The target is a glutaredoxin domain-containing protein from Bacillaceae.

Target sequence: MKMMIIEPPSFRHPPGCQLTAFGTNHKSIHGRFVKMNKVTVYTTTHCPYCMMLKKFLKEQDIPFTEVNLDKNPSMIAKLVNTTGQLGVPQTEVNGRWIIGYDPTRILEALK

Starting binder, a nanobody numbered sequentially along its chain: QVQLQESGGGSVQAGGSLTLSCAASGYTSSIKSTGWFRQAPGKENEGVAAIVTKLGVTTYADSVKGRFTISRDNAKDTVYLRMNSLKPEDTAIYYCASSSHEMWYPGQKLYWGQGTQVTVSS

Co-folded model of the target and the binder:
């Protein structure tokens, strides 16, 4: 048996994160309404899919807060007790949780 | 470096119980999380349960929640998987894996044991 890097499987989907918190918060900028969303991305420093997710959000002009769990280890227990998942990235969009790199679900949660 | 050794596998009837052990040696202070995985014939490797060493936070696959319990004995550098109410679908080779990180990401390096067979007959 070799010591190999293997893609870790997802353990679970978060329970209770099915509710659509579809909140359209609009704020006028440049004479147009801008949808206001609260997006938080939980990452670790050397996570390639975390880097891809942040790049996706920046390219989509989606503002977000990053919580790096290597720099904020006290948040780990809260995160895992909430979502039931050890995998990163994890994204909270207006109270709805998306596990892993999933641009489609993130965009749906922003609607 | 870290070496892991599983033990406790075997054959049981459906409804039975087994406890698997994952004993770590080497640089065990570097271990920040440990998980159990399983692979049944013809199936992908799947996560079963994991524990974050210092925080004691645990997580379980839906298929085993309520039946399996992961725990750790810090004094012995050993992680256990207590498996109750076993079903034929739990038949697999069970592997433990450890990480130097609390959180997991695709492509990260893990240290793996050699596996232990669990067979559940109806």
């Amino acid at each position: 048996m070799k010591m190999m890097i293997i893609e870790p499987p997802s353990f679970r989907h978060p329970p209770g994160c099915q509710l659509t918190a579809f909140g359209t918060n609009h704020k006028s900028i440049h004479g147009r309404f801008v949808k206001m969303n609260k997006v938080t991305v939980y990452t670790t420093t050397h996570c390639p899919y975390c880097m891809m997710l942040k790049k996706f959000l920046k390219e989509q002009d989606i503002p977000f807060t990053e919580v790096n769990l290597d720099k904020n280890p006290s948040m780990i227990a809260k995160l895992v007790n909430t979502t039931g998942q050890l995998g990163v990235p994890q994204t909270e969009v207006n109270g709805r949780w998306i596990i892993g790199y999933d641009p489609t679900r993130i965009l749906e949660a922003l609607k | 470096q870290v070496q892991l050794q599983e033990s406790g596998g075997g054959s049981v009837q459906a409804g039975g119980s087994l406890t698997l052990s994952c004993a770590a040696s080497g640089y065990t202070s570097s271990i920040k999380s440990t998980g159990w995985f399983r692979q049944a014939p013809g199936k992908e490797n799947e996560g079963v349960a994991a524990i974050v060493t210092k925080l004691g936070v645990t997580t379980y696959a839906d298929s085993v929640k309520g039946r399996f319990t992961i725990s750790r004995d810090n004094a012995k550098d050993t992680v256990y998987l207590r498996m109750n109410s076993l079903k034929p679908e739990d038949t697999a080779i069970y592997y433990c894996a450890s990480s130097s990180h609390e959180m997991w990401y695709p492509g990260q390096k893990l240290y793996w044991g050699q596996g232990t067979q669990v067979t559940v007959s109806s």

All structures and outcomes here are computed predictions, and none has been tested experimentally.

Problem: What does Y105E, in the binder's CDR3, do to predicted binding?

Solution: Predicted binding is weaker. The tyrosine lies against target H46, C47 and P48. Glutamate keeps C47, reaches V88 and hydrogen bonds to T44 on the target, but gives up H46 and P48. The new bond apparently cannot make up for the ring, so the starting design remains the parent sequence.

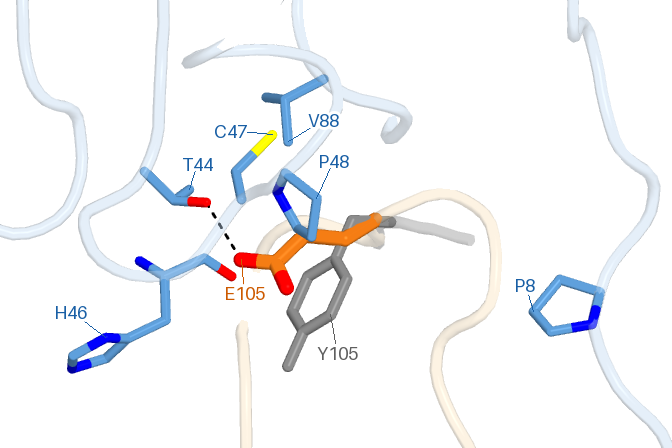
Y105E near target T44, H46, C47 and P48, with the old side chain in gray, the new one in orange and target residues in blue. The close-ups each come from a single predicted structure, whose polar contacts are dashed; the description keeps to bonds found in a majority of the models.

Problem: How does the CDR2 substitution T59Y fare?

Solution: This mutant is predicted to bind more weakly. Binder T59 touches target F11 and L86 and hydrogen bonds to the backbone of target G84. With tyrosine the complex cannot be modelled reliably, perhaps because a long side chain cannot reproduce threonine's close approach to the backbone.

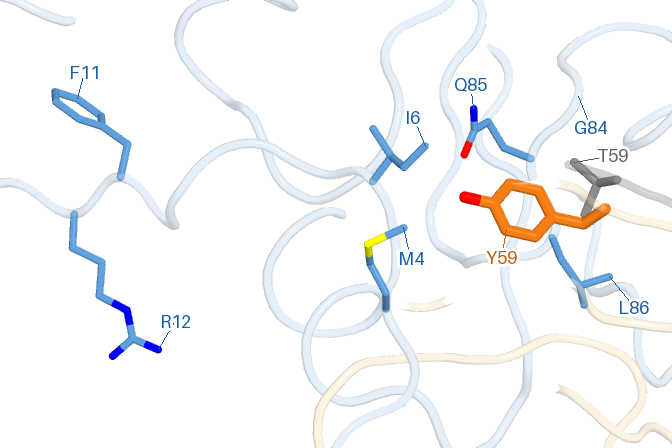
T59Y with target F11, G84 and L86.

Problem: What happens with L55V/T59M in CDR2 together with Q108L in CDR3?

Solution: Predicted affinity decreases. In the parent sequence, L55 rests on target I76, T59 bonds to target G84, and Q108 only grazes target I5 and I6. The mutant has no dependable binding geometry. Shortening the leucine or removing the threonine hydroxyl could each matter, but their effects cannot be separated.

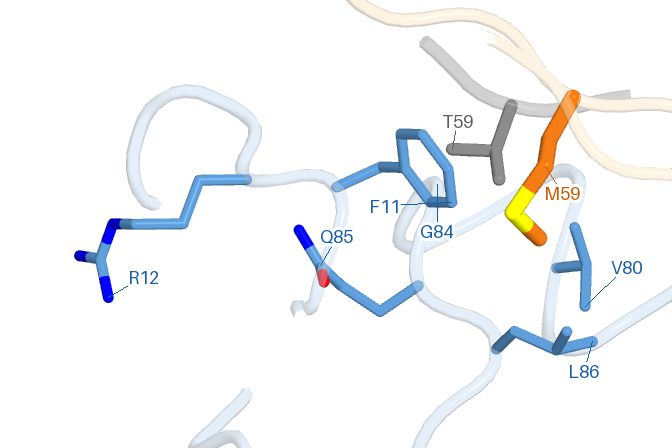
T59M with target F11, G84 and L86.

Problem: Does L110V, in CDR3, change predicted affinity?

Solution: The substitution is predicted to be tolerated, with little change. Leucine and valine both merely brush target M3, M4 and I6, so there is probably little packing to lose. The parent sequence keeps L110.

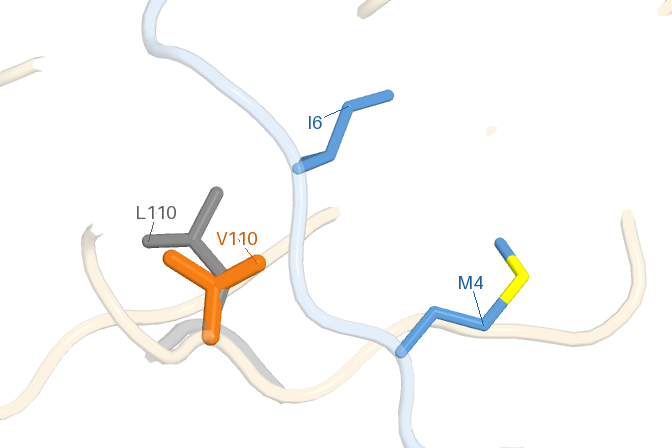
L110V beside target M4 and I6.

Problem: What is the effect of W104R, in the middle of CDR3?

Solution: The mutant is predicted to bind more tightly, and it becomes the parent sequence. Like tryptophan, arginine lies against target P8 and L86, and its backbone hydrogen bonds to the backbone of target L86 and V88. Such bonds need no particular side chain, and arginine's long aliphatic stem can offer some nonpolar surface. The binder shifts on the target, but the unchanged contacts do not explain the gain.

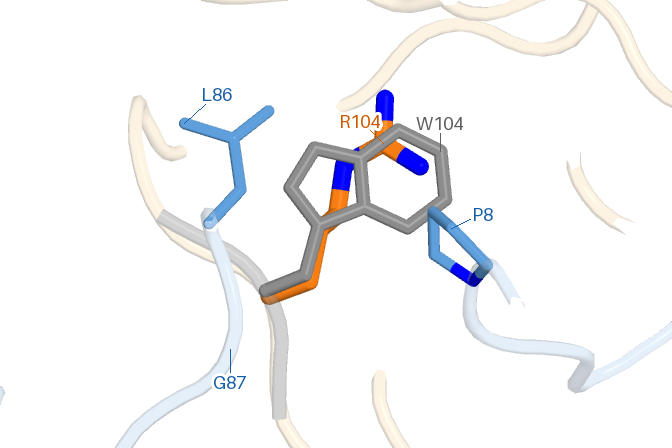
W104R with target P8, L86 and G87.

Problem: With R104 in place, how does the CDR3 substitution P106A do?

Solution: It is predicted to be severely damaging. Binder P106 sits against target Y49, and with alanine no trustworthy placement of the binder emerges. Proline restricts the backbone, so it may be holding the loop in shape in this particular sequence.

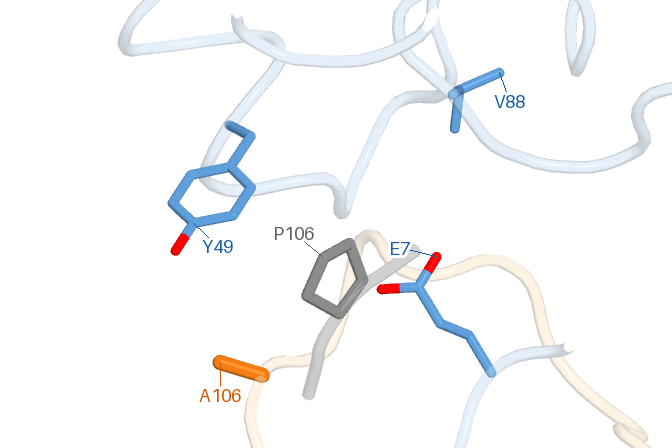
P106A overlaid on the parent's pose, near target E7, Y49 and V88.

Problem: What follows from L55Q, in CDR2?

Solution: Predicted binding is much weaker. Binder L55 makes a hydrophobic contact with I76 on a target helix, while the glutamine mutant's position is uncertain. A polar amide is probably a poor partner for isoleucine.

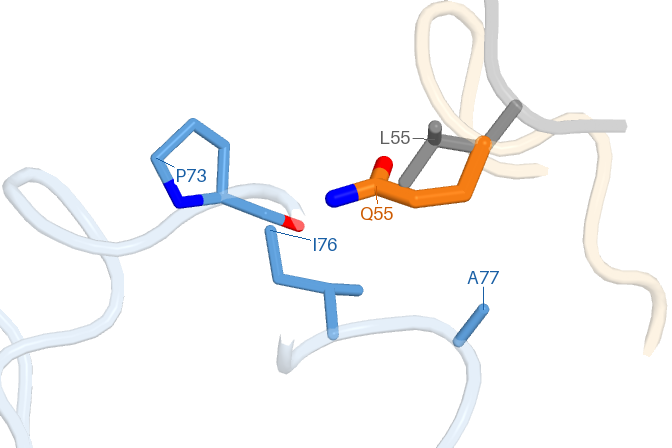
L55Q overlaid on the parent's pose, near target P73, I76 and A77.

Problem: How does M103F, in CDR3, compare with the parent sequence?

Solution: It is expected to be a far weaker binder. M103 nestles among target T44, L69, I76, V80, L86 and V88, and the phenylalanine mutant yields no convincing complex. Both residues are hydrophobic, so shape is the likely difference: methionine can bend to fit a pocket that a rigid ring may not.

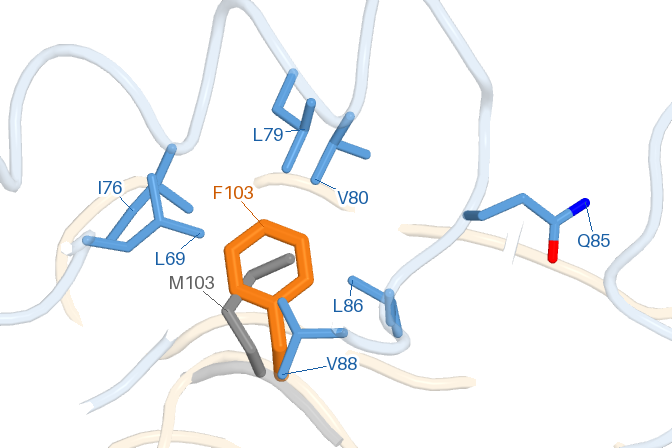
M103F among target L69, I76, V80, L86 and V88.

Problem: What does V52L/E102Y/L110M, spanning CDR2 and CDR3, do?

Solution: Predicted affinity increases, and all three substitutions enter the parent sequence. Binder L52 touches target L86, as valine did. Y102 keeps the glutamate's contact with target I76 while removing a negative charge near target D70. M110 has no consistent partner, where leucine had only glancing ones, and binder M103 loses touch with target I76. Relief of charge repulsion is a plausible cause, though no single substitution can be credited.

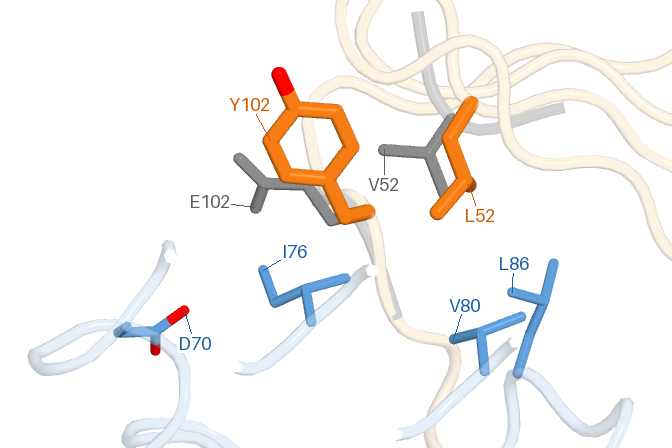
E102Y and V52L with target D70, I76, V80 and L86.

Problem: Does H101S, in CDR3, make a difference?

Solution: Predicted binding is about the same. Neither histidine nor serine makes a lasting contact with the target, which probably explains the indifference. H101 stays.

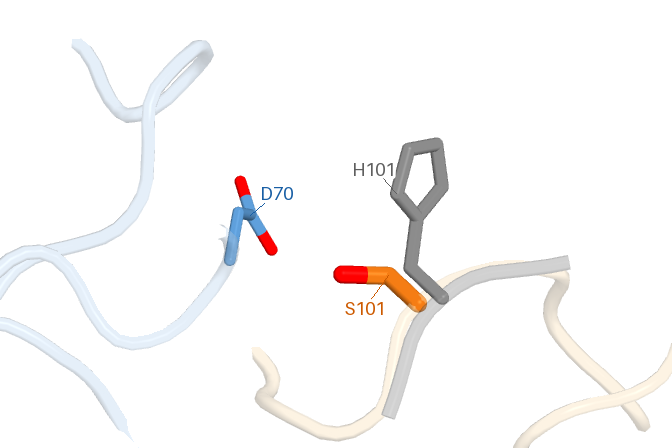
H101S with target D70.

Problem: How does L52E/V57T/Y105S, across CDR2 and CDR3, fare?

Solution: The mutant is predicted to bind much more weakly and cannot be placed with confidence. In the parent sequence, L52 meets target L86, V57 meets target A77 and V80, and Y105 covers target H46 and C47. Each substitution trades nonpolar surface for a polar or charged group, and any or all could be responsible.

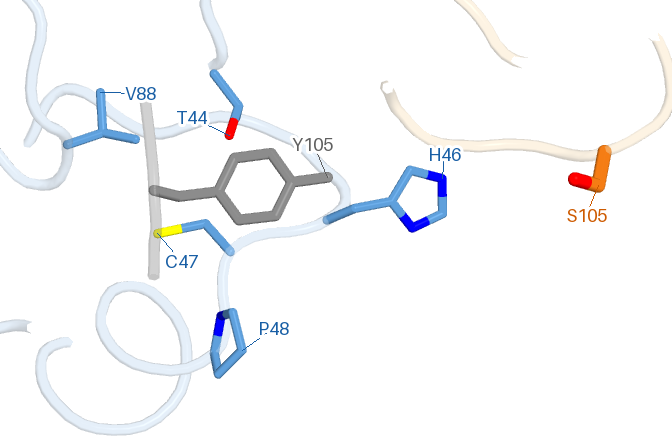
Y105S overlaid on the parent's pose, near target H46, C47 and P48.

Problem: What does P106A do now that the parent sequence carries V52L/E102Y/L110M?

Solution: This time it is predicted to be advantageous, and it is carried forward. Alanine keeps proline's contact with target Y49 and adds target P8. Elsewhere, binder T59 goes from simply touching target G84 to hydrogen bonding with its backbone, and binder Y111 gains target M3. Perhaps the intervening substitutions let the loop settle without proline. The same substitution can have opposite predicted effects in different backgrounds.

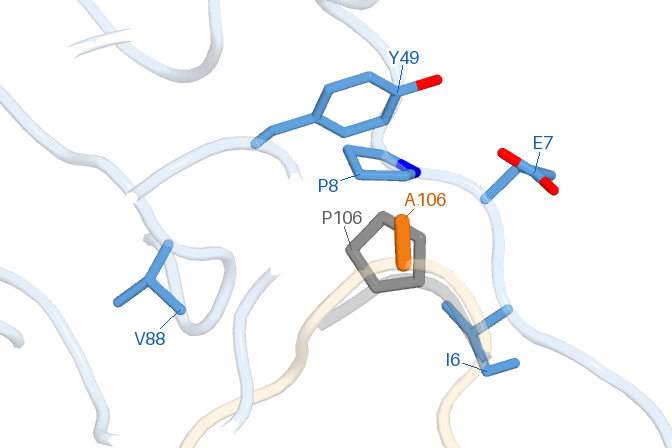
P106A with target P8 and Y49.

Problem: What is the result of V57L, in CDR2?

Solution: Predicted affinity is essentially unchanged, so V57 is retained. Leucine keeps target A77 and V80 and also reaches target I76. However, binder T59 loses its bond to target G84 while gaining target V80, and binder M103 trades target V80 for I76. The gains and losses seem to cancel.

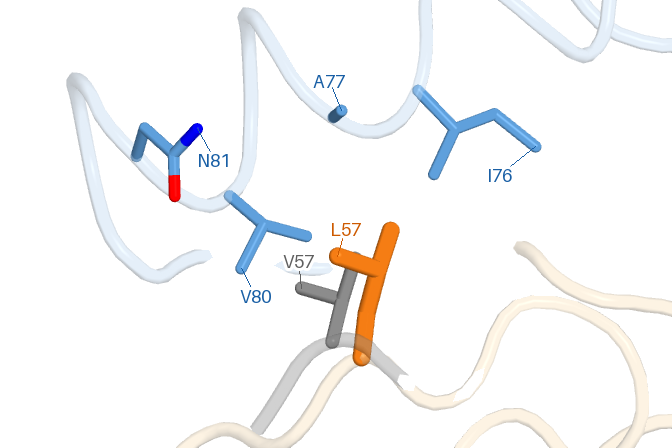
V57L with target I76, A77 and V80.

Problem: What about L52F/L55N in CDR2, combined with Y105W in CDR3?

Solution: Predicted affinity decreases sharply, and the binding geometry is unresolved. The substitutions enlarge the partner of target L86, make the partner of target I76 polar, and put a bigger ring where tyrosine met target H46 and C47. L55N resembles the earlier L55Q, but the blame cannot be assigned.

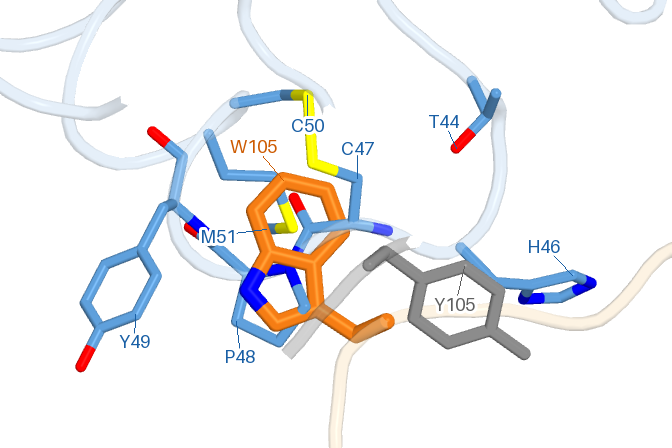
Y105W overlaid on the parent's pose, near target H46, C47 and P48.

Problem: How does V57F, in CDR2, compare?

Solution: This mutant is expected to be a weaker binder. Phenylalanine touches target A77 and V80 just as valine does, but the binder shifts. Binder T59 and M103 rearrange much as they did with leucine, including the lost hydrogen bond to target G84, and binder A106 also leaves target P8. The ring seems to disturb its neighbors without reaching anything new.

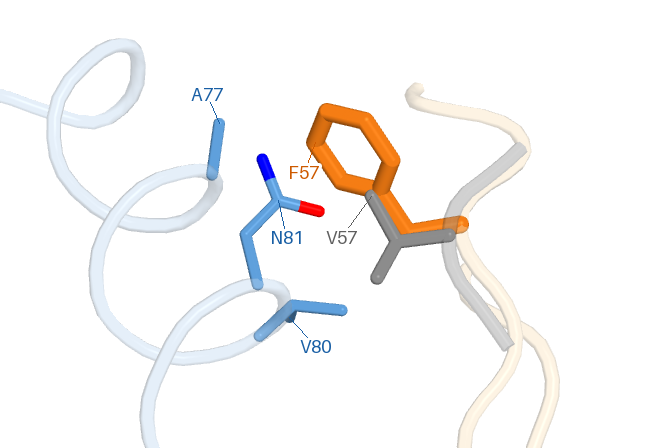
V57F with target A77, V80 and N81.

Problem: What does Y105L, in CDR3, do?

Solution: Predicted binding is far weaker. Leucine touches target V88 instead of tyrosine's partners, H46 and C47. Binder A106 also loses target P8, and binder M110 loses a contact it has by now made with target I6. Taken with Y105E, this suggests that the site favors tyrosine's flat ring, and that hydrophobicity alone is insufficient.

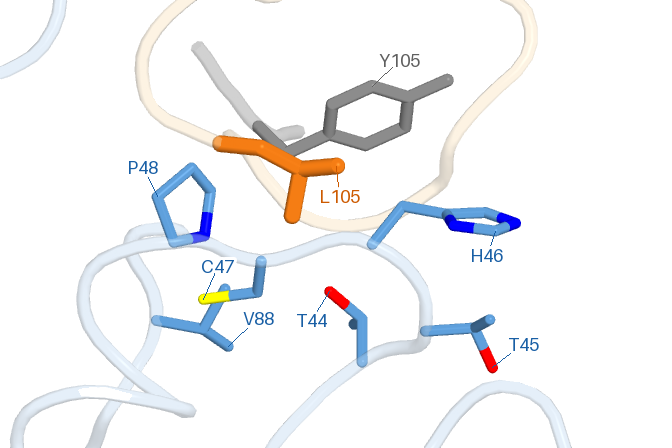
Y105L with target H46, C47 and V88.

Problem: How does L55W/Y102G/G107F, in CDR2 and CDR3, turn out?

Solution: The combination is predicted to be very damaging, with no reliable model of the complex. Binder L55 and Y102 both rest on target I76, and here one grows while the other loses its side chain. Binder G107, which only skims target I5 and I6, gains a bulky ring. Crowding, lost packing or an altered loop could each contribute.

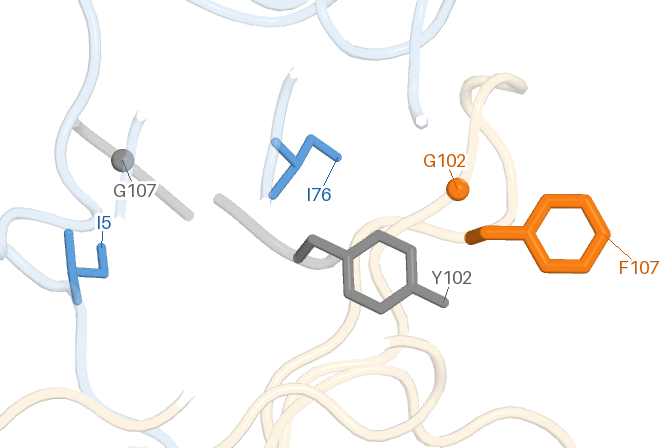
G107F and Y102G overlaid on the parent's pose, near target I5 and I76.

Problem: What does the CDR2 substitution L52F do on its own?

Solution: It is predicted to bind far more weakly. Phenylalanine keeps leucine's contact with target L86 and adds target I76. Binder T59 gains target V80, but M103 trades it for target I76, and binder A106 and K109 lose target P8 and M3, respectively. The ring may be too large to fit without unsettling CDR3.

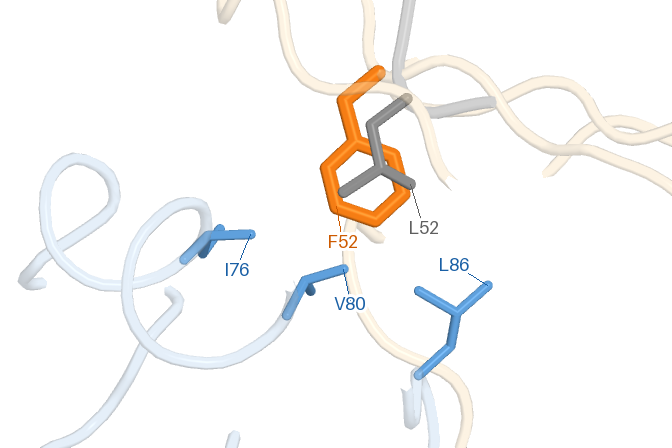
L52F with target I76, V80 and L86.

The best design overall carries V52L/E102Y/W104R/P106A/L110M. It has a confidently modelled interface and is predicted to bind far more tightly than the starting nanobody.

Final sequence: QVQLQESGGGSVQAGGSLTLSCAASGYTSSIKSTGWFRQAPGKENEGVAAILTKLGVTTYADSVKGRFTISRDNAKDTVYLRMNSLKPEDTAIYYCASSSHYMRYAGQKMYWGQGTQVTVSS

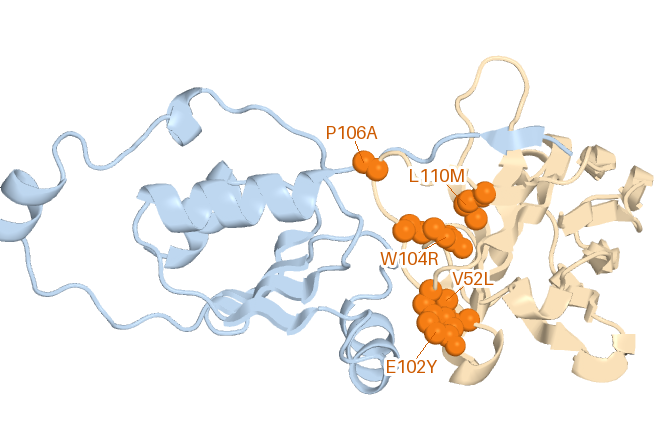
The final complex, with the target in pale blue, the binder in pale orange and the changed side chains as orange spheres.

The predictions favor a binder anchored by CDR3. Flexible M103 fills the target pocket around L69, V80, L86 and V88. Binder position 104 pairs its backbone with target L86 and V88, with arginine preferred to tryptophan, and Y105 covers target H46 and C47. Alanine at binder 106 suits target P8 and Y49, though only in the background containing V52L/E102Y/L110M. That set also puts an uncharged residue at binder 102, near target D70.

In CDR2, the predictions favor modest aliphatic side chains: L52 against target L86, L55 against target I76, and valine or leucine at 57 against target A77 and V80. Small, polar T59 suits the backbone of target G84. Binder positions 101 and 110 appear more forgiving. The changes to avoid are aromatic rings at binder 52, 57, 59 or 103, a polar residue at 55, and replacing the tyrosine at 105.